User: A tyrosine lies on one of the target's strands, between an isoleucine and a leucine, at the site a nanobody is meant to cover. The target is an archaeal Pcc1-like subunit of the KEOPS complex.

Target sequence: MIYGEFEIELGEHSGIIYNSLIPELRNIPSQKSNIYLALDGGTVKIRAEAEDIVSLRAALNTWLRFIKIAYDMVVIK

Starting nanobody: QVQLVESGGGLVQPGGSLRLSCAASGIDFEFSLVGWYRQAPGKQRELVARSVSGDHTTYADSVKGRFTISRDNDKSTVYLQMNSLKPEDTAVYYCNIALLKNGGEEDNESWGQGTQVTVSS

Co-folded model of the target and the binder:
């Protein structure tokens, strides 16, 4: 298994964005990758574990996209 | 492999205060929901407080304004500050940690052995 993680400082919006990610987390089976979610202050963190670098990149990009969608709905839209 | 070490329970008079601590090991604490539950004799276990972060917490109505949950990710420790204690707060208090991971949640949950809190005049 290989690991990757990222964190995004979202300030006062972190709680709302974090809450929007919980349903996505519960809907994704753990067959090909493990996804972990954390909130610490104003920071949202994602950790992904995958078998290879291609799967890891796909997982990280998917979760960045989820965060971008949530951010756009709360902050920009 | 997950270990939860609870401390801080005891006997206090009504109106007193106690601070419970739960130190965790063998789990990714920062990626976990943490909380306190309690069970009085003959009653079902009930949620007392739950924390995702310092400003994202949930409390049972019966303890709001009196109890404060906090967490320290660097120390892998969750706390419960209990003020203005009442006889009805008498219970065994359990630390609970659940890893926030895709898939089934029930396989990612751990409980402490419990610490007794007794409030009597």
């Amino acid at each position: 298994m290989i690991y990757g993680e990222f964190e995004i400082e979202l300030g006062e919006h972190s709680g709302i964005i974090y809450n929007s990610l919980i349903p996505e987390l519960r809907n994704i089976p753990s067959q090909k990758s493990n996804i972990y979610l954390a909130l610490d202050g104003g920071t949202v963190k994602i950790r992904a574990e995958a078998e290879d670098i291609v799967s890891l990149r796909a997982a990280l990009n998917t979760w960045l996209r989820f965060i971008k969608i949530a951010y756009d709905m709360v902050v920009i839209k | 492999q997950v270990q939860l070490v609870e401390s801080g329970g005891g006997l206090v008079q009504p109106g007193g205060s106690l601070r419970l601590s739960c130190a965790a090991s063998g789990i990714d604490f920062e990626f976990s929901l943490v909380g306190w539950y309690r069970q009085a004799p003959g009653k079902q276990r009930e949620l007392v407080a739950r924390s995702v972060s310092g400003d994202h917490t949930t409390y049972a109505d019966s303890v709001k304004g009196r109890f404060t949950i906090s967490r320290d990710n660097d120390k892998s420790t969750v706390y419960l500050q209990m003020n203005s204690l009442k006889p009805e707060d008498t219970a065994v208090y359990y630390c609970n940690i659940a890893l926030l991971k895709n898939g089934g949640e029930e396989d990612n949950e751990s409980w402490g052995q419990g610490t007794q809190v007794t409030v009597s005049s």

How does the binder sit?

Expert: CDR1 covers that tyrosine, the target's Y36, CDR2 lies by its Y18 and L39, and CDR3 runs along its strand from N34 to L37. Numbering is sequential along each chain, without an antibody scheme. Every structure and outcome here is a computed prediction, with no assay behind it. Each variant is built on the incumbent, the best design so far, and compared with it.

User: Take N to I at position 102 and E to G at 105. N102 hydrogen-bonds to the target's backbone at P29, S33 and I35, while E105 forms a salt bridge with its R26. Harmful or helpful?

Expert: Very harmful, by prediction. No reliable binding arrangement emerges. Neither new side chain can make those polar contacts, though either loss could be responsible.

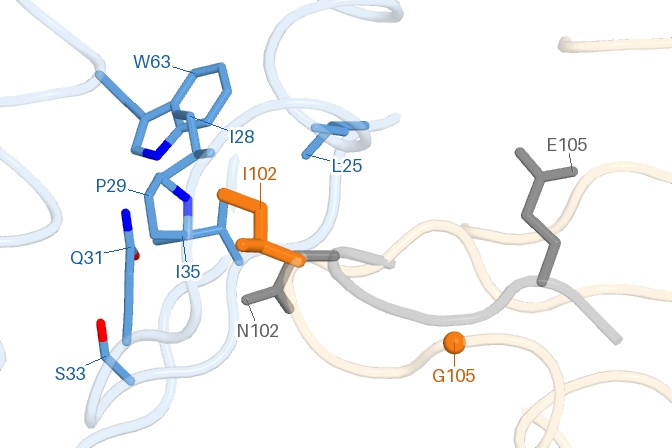
N102I and E105G near target L25, P29, S33 and I35, with old side chains gray, new ones orange and target residues blue. Here and below, any dashes link polar atoms that lie close in one sampled model; the text counts only contacts that most of the models share.

User: Assess whether F to W at 31, L to I at 33 and K to I at 101 damage binding. F31 rests on the target's Y36, L37, A38, K45 and R47, L33 grazes its Y18, and K101 meets Y36 and hydrogen-bonds to N34.

Expert: They do; predicted binding suffers badly, and the binder cannot be placed with confidence. Tryptophan may be too large for the phenylalanine's seat, but the swaps cannot be separated.

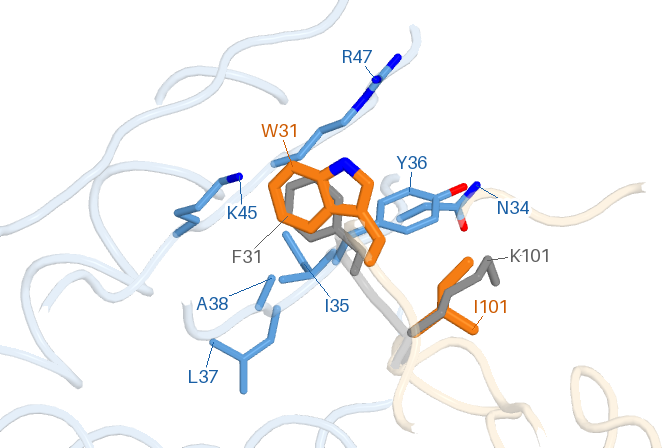
F31W and K101I by target N34, Y36, A38 and R47.

User: L100 touches the target's Y18 and pairs backbone to backbone with its L37. Should L to T at position 100 be considered a downgrade?

Expert: No, a predicted upgrade, and the new incumbent. T100 keeps the pairing and nestles against L37, while binder N102 gains a hydrogen bond to the target's I28 backbone. A shorter side chain probably lets the loop settle closer.

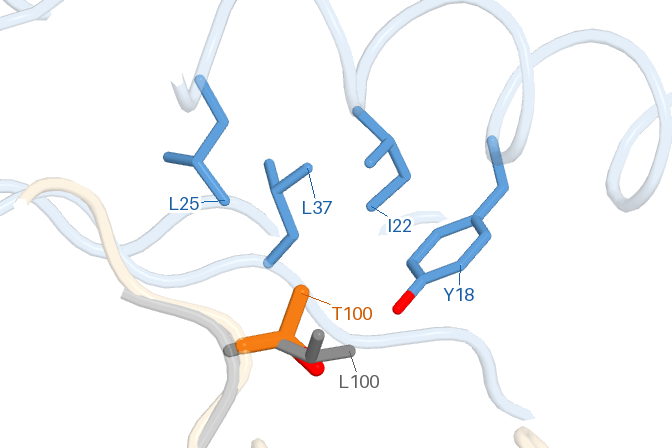
L100T among target Y18, I22, L25 and L37.

User: Is D to Y at 28 with N to Y at 102 an upgrade? D28 forms a salt bridge with the target's R47, and N102 grips its backbone between I28 and I35.

Expert: No, a steep predicted downgrade, without a credible complex. Both variants replacing N102 end this way, suggesting that its small amide matters, though neither isolates it.

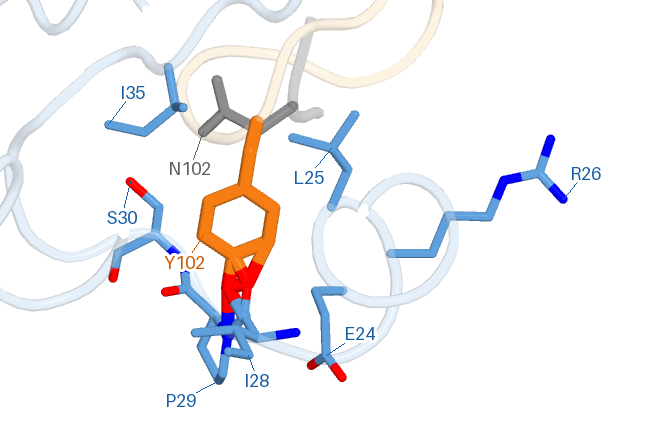
N102Y near target L25, I28, P29 and I35.

User: T100 lies against the target's L37 and shares a backbone bond with it. Is T to N at position 100 harmful or helpful?

Expert: Helpful in the model, so it carries forward. N100 keeps those contacts and adds hydrogen bonds to the target's Y18 and L37 backbone. These plausibly outweigh the packing that binder N102 loses against target N34 and I35.

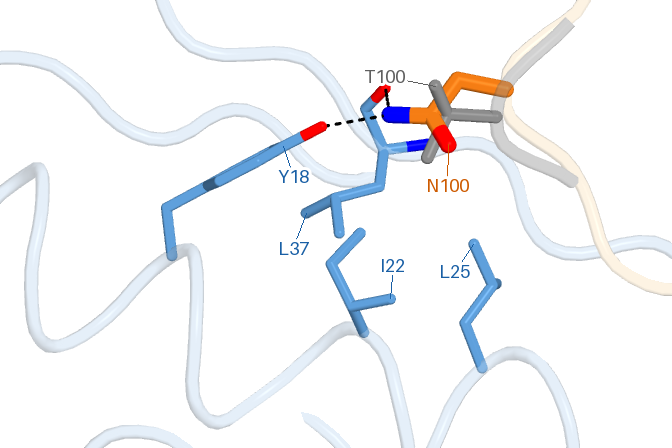
T100N beside target Y18 and L37.

User: Assess whether N to Y at position 100 damages binding, given the asparagine's bonds to the target's Y18 and L37.

Expert: It does; predicted binding suffers. Y100 reaches the target's L25 and R26 instead, the L37 pairing disappears, and binder V52 and S53 leave target L39. The ring seems too bulky to fit beside the strand.

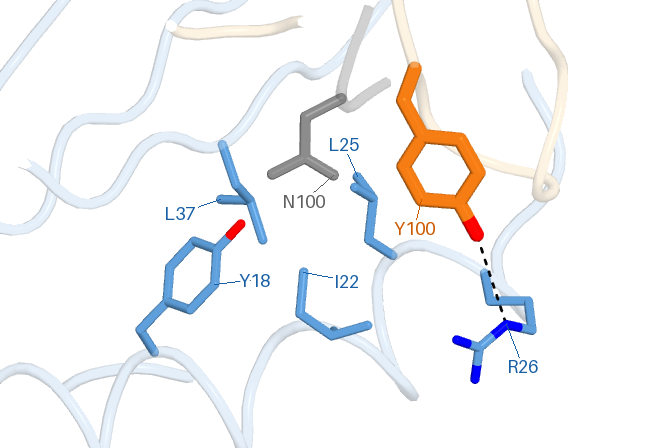
N100Y with target Y18, L25, R26 and L37.

User: In CDR2, V52 sits against the target's Y18 and L39. Would V to Y at position 52 count as a downgrade?

Expert: Yes, a predicted downgrade. Y52 makes a backbone hydrogen bond to the target's Y18 but gives up the valine's packing, and binder H56 loses target G15 and L39. A compact hydrophobic group apparently suits this patch better.

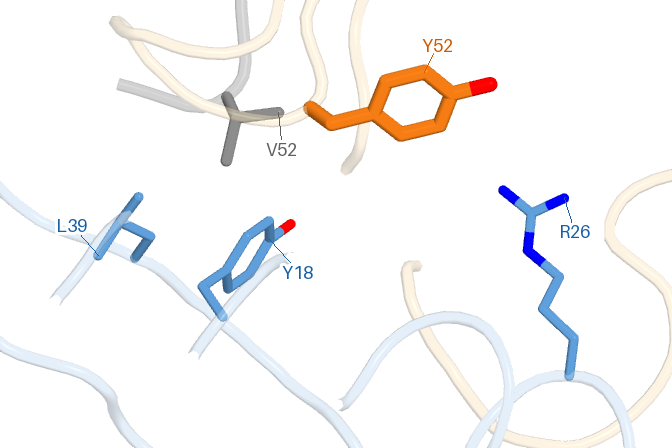
V52Y near target Y18 and L39.

User: Consider L to I at 33, N to V at 100 and K to R at 101. L33 brushes the target's Y18, N100 bonds to its Y18 and L37, and K101 lies along N34 and Y36. Is that an upgrade?

Expert: Yes, a computed upgrade, and all three stay. I33 remains peripheral, V100 keeps the pairing and packing with target L37, and R101 adds a hydrogen bond to target N34. No single swap earns the credit, but the asparagine's side-chain bonds look dispensable.

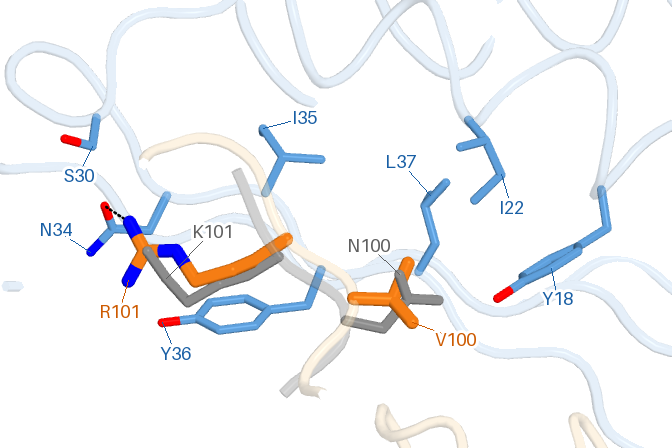
N100V and K101R by target Y18, N34, Y36 and L37.

User: V100 touches the target's L37 and pairs with its backbone. Is V to P at position 100 harmful or helpful?

Expert: Predicted to be severely harmful. P100 touches the target's I22 and loses L37. Proline has no backbone NH to donate and restricts the loop's shape, which likely breaks the pairing.

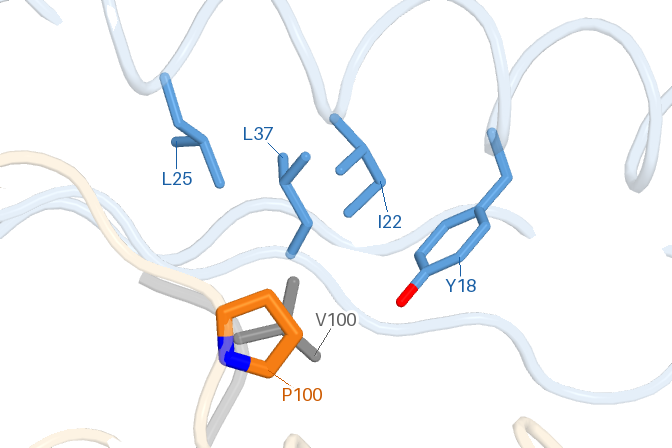
V100P near target I22 and L37.

User: Assess whether S to P at 53 and L to R at 99 damage binding. S53 contacts the target's L39, and L99 its Y36.

Expert: They do; modelled binding falls sharply. R99 bonds to the target's Y36 and forms a salt bridge with E49, but also approaches the like charge of R47. P53 moves to target A38, and CDR2 loses L39. Either repulsion or a distorted CDR2 could be the cause.

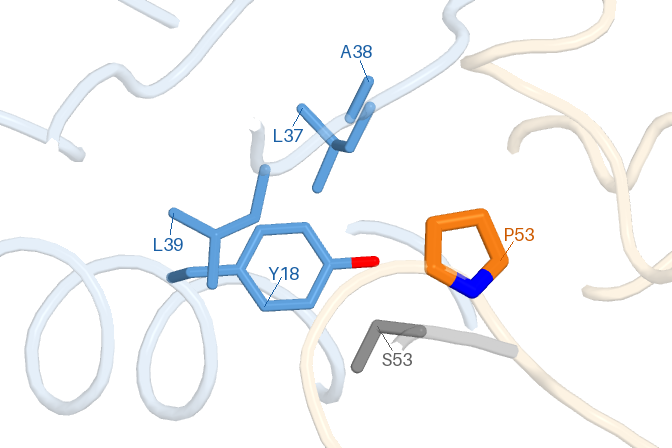
S53P by target A38 and L39, with the old binder superimposed on the new pose.

User: D28 has its salt bridge to the target's R47, and G103 only skims its L25, I28 and S30. Are D to L at 28 and G to Q at 103 a downgrade?

Expert: No, a predicted upgrade that becomes the incumbent. L28 lies against the target's Y36 and R47, Q103 meets its P29, and binder F31 gains target I46. The added packing may more than repay the lost salt bridge, with either swap contributing.

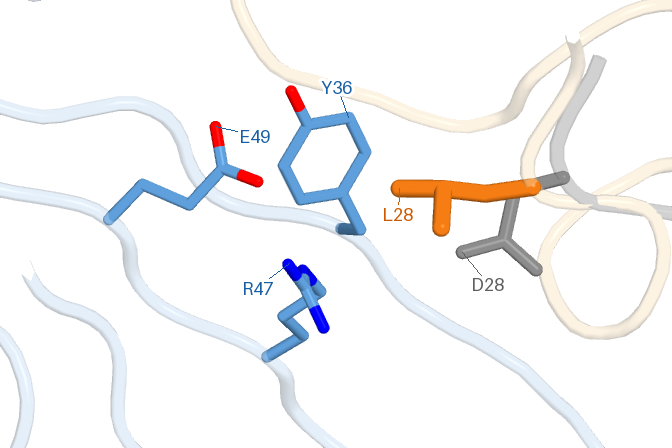
D28L beside target Y36, R47 and E49.

User: L28 now covers the target's Y36 and R47. Is L to T at position 28 an upgrade?

Expert: No, a computed downgrade. T28 hardly reaches either residue, which suggests that leucine's longer nonpolar side chain is useful here.

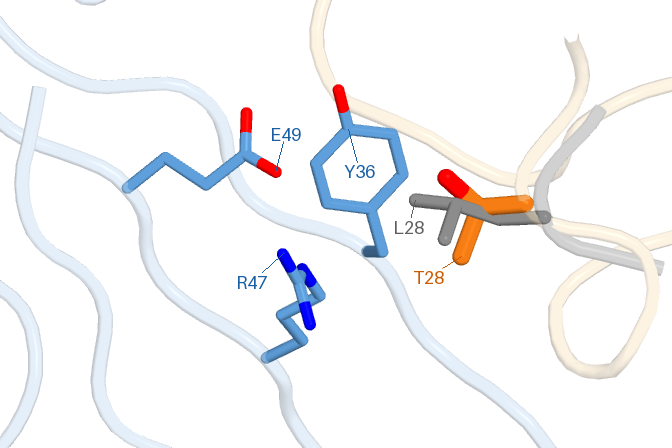
L28T beside target Y36 and R47.

User: R101 lies along the target's N34 and Y36, hydrogen-bonding to N34. Is R to Y at position 101 harmful or helpful?

Expert: Harmful, the prediction says. Y101 keeps Y36 but loses N34, despite new bonds from binder Q103 to target S30 and N34. A flexible chain may span both residues more easily than a ring.

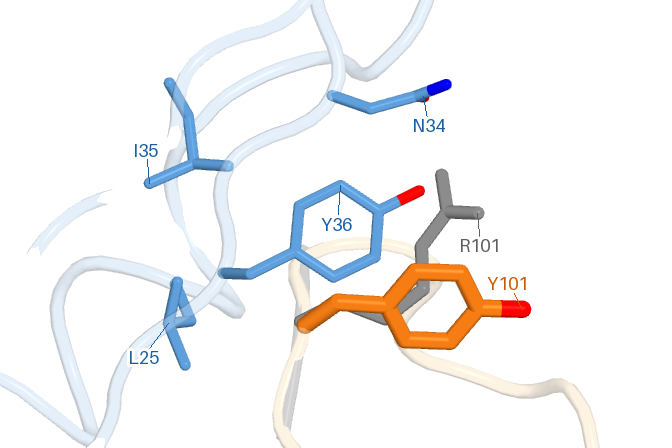
R101Y near target N34 and Y36.

User: Assess whether F to G at 31 and R to K at 101 damage binding. F31 spans the target's Y36 to A38 and K45 to R47, while R101 contacts its N34 and Y36.

Expert: They do; predicted binding suffers heavily, with no dependable placement. Removing a ring that covers two strands is the likelier cause, though this variant alone cannot show it.

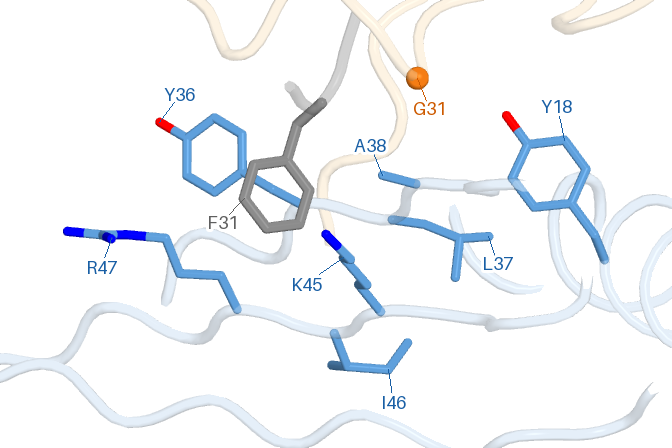
F31G over target Y36, A38, K45 and R47.

User: D55 is just within reach of the target's G41, and V100 pairs with its L37. Should D to I at 55 with V to D at 100 be considered a downgrade?

Expert: Yes, a large predicted one. D100 trades the pairing for a salt bridge with the target's R26. I55 takes up target Y18 and L39, which binder V52 loses. Either swap may pull the binder out of register.

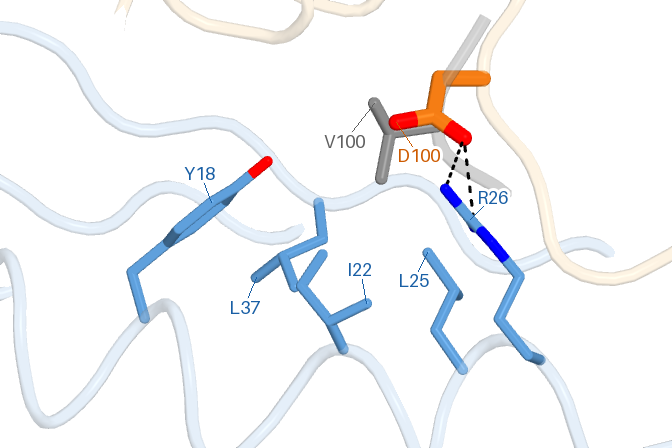
V100D with target Y18, R26 and L37.

User: Is D to M at 55 with L to K at 99 an upgrade? D55 grazes the target's G41, and L99 leans on its Y36.

Expert: No, a major downgrade in the model. M55 settles against G41, while K99 nearly loses Y36. Both variants with a positive charge at 99 fare badly, as do both replacing D55, so the blame stays uncertain.

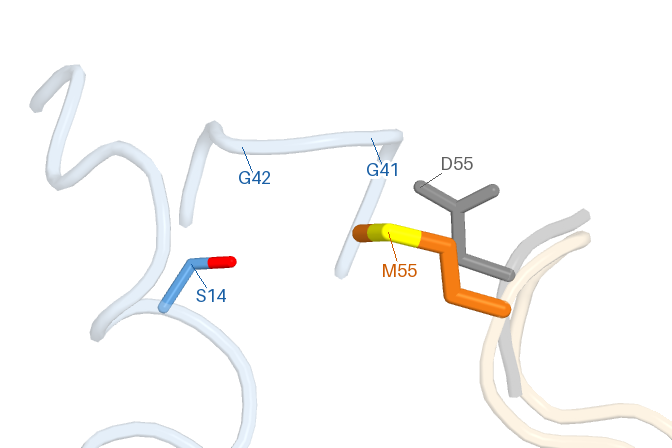
D55M near target S14, G41 and G42.

User: What about R to K at position 101 alone, where arginine touches the target's Y36 and bonds to its N34? Harmful or helpful?

Expert: Neither; roughly neutral by prediction, and the incumbent stays. K101 touches both residues without the hydrogen bond, so that bond seems optional. This also points to the glycine at 31 as the trouble in the earlier pair.

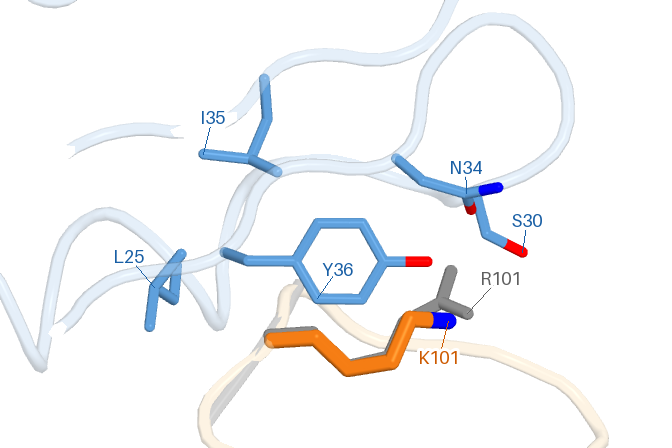
R101K beside target N34 and Y36.

User: Assess whether V to Y at 100 and R to H at 101 damage binding. V100 pairs with the target's L37, and R101 spans its N34 and Y36.

Expert: They do; predicted binding suffers greatly. Y100 abandons the pairing for the target's I22, L25 and R26, H101 keeps only Y36, and binder V52 and H56 lose L39. This echoes the earlier single ring substitutions at both positions.

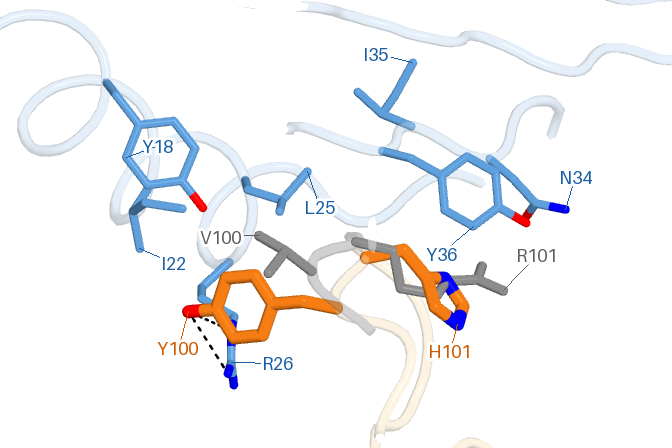
V100Y and R101H among target I22, R26, N34 and Y36.

User: Which design comes out best?

Expert: The incumbent, with L28, I33, V100, R101 and Q103. It is predicted to bind far better than the start, with a confidently modelled interface.

Final sequence: QVQLVESGGGLVQPGGSLRLSCAASGILFEFSIVGWYRQAPGKQRELVARSVSGDHTTYADSVKGRFTISRDNDKSTVYLQMNSLKPEDTAVYYCNIALVRNQGEEDNESWGQGTQVTVSS

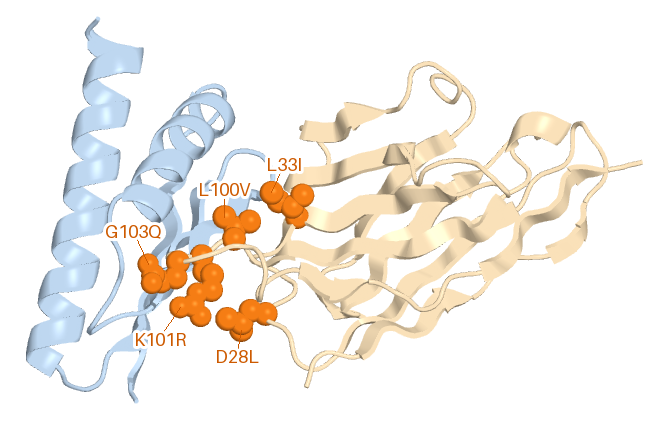
The final complex, with the target pale blue, the binder pale orange and side chains that differ from the start as orange spheres.

User: What does this target want from a binder?

Expert: The predictions favor a CDR3 paired with the target's backbone at I35 and L37. Binder position 100 does best with a small, uncharged side chain such as valine, asparagine or threonine, and 101 with arginine or lysine lying along target N34 and Y36. Asparagine at 102 appears to anchor the loop, although it is never swapped alone.

Around the target's Y36, they favor phenylalanine at binder position 31, leucine at 28 and, less certainly, leucine at 99. Compact valine at 52 suits target Y18 and L39. Binder E30 and E105 retain salt bridges to target K45 and R26, though their separate worth is untested.

The modelled results argue against proline or tyrosine at 100, rings at 52 or 101, threonine at 28 and glycine at 31. Aspartate at 100, positive charge at 99 and hydrophobic residues at 55 are suspect, but appear only alongside other swaps. New contacts do not seem to compensate for losing the backbone pairing with the target's L37.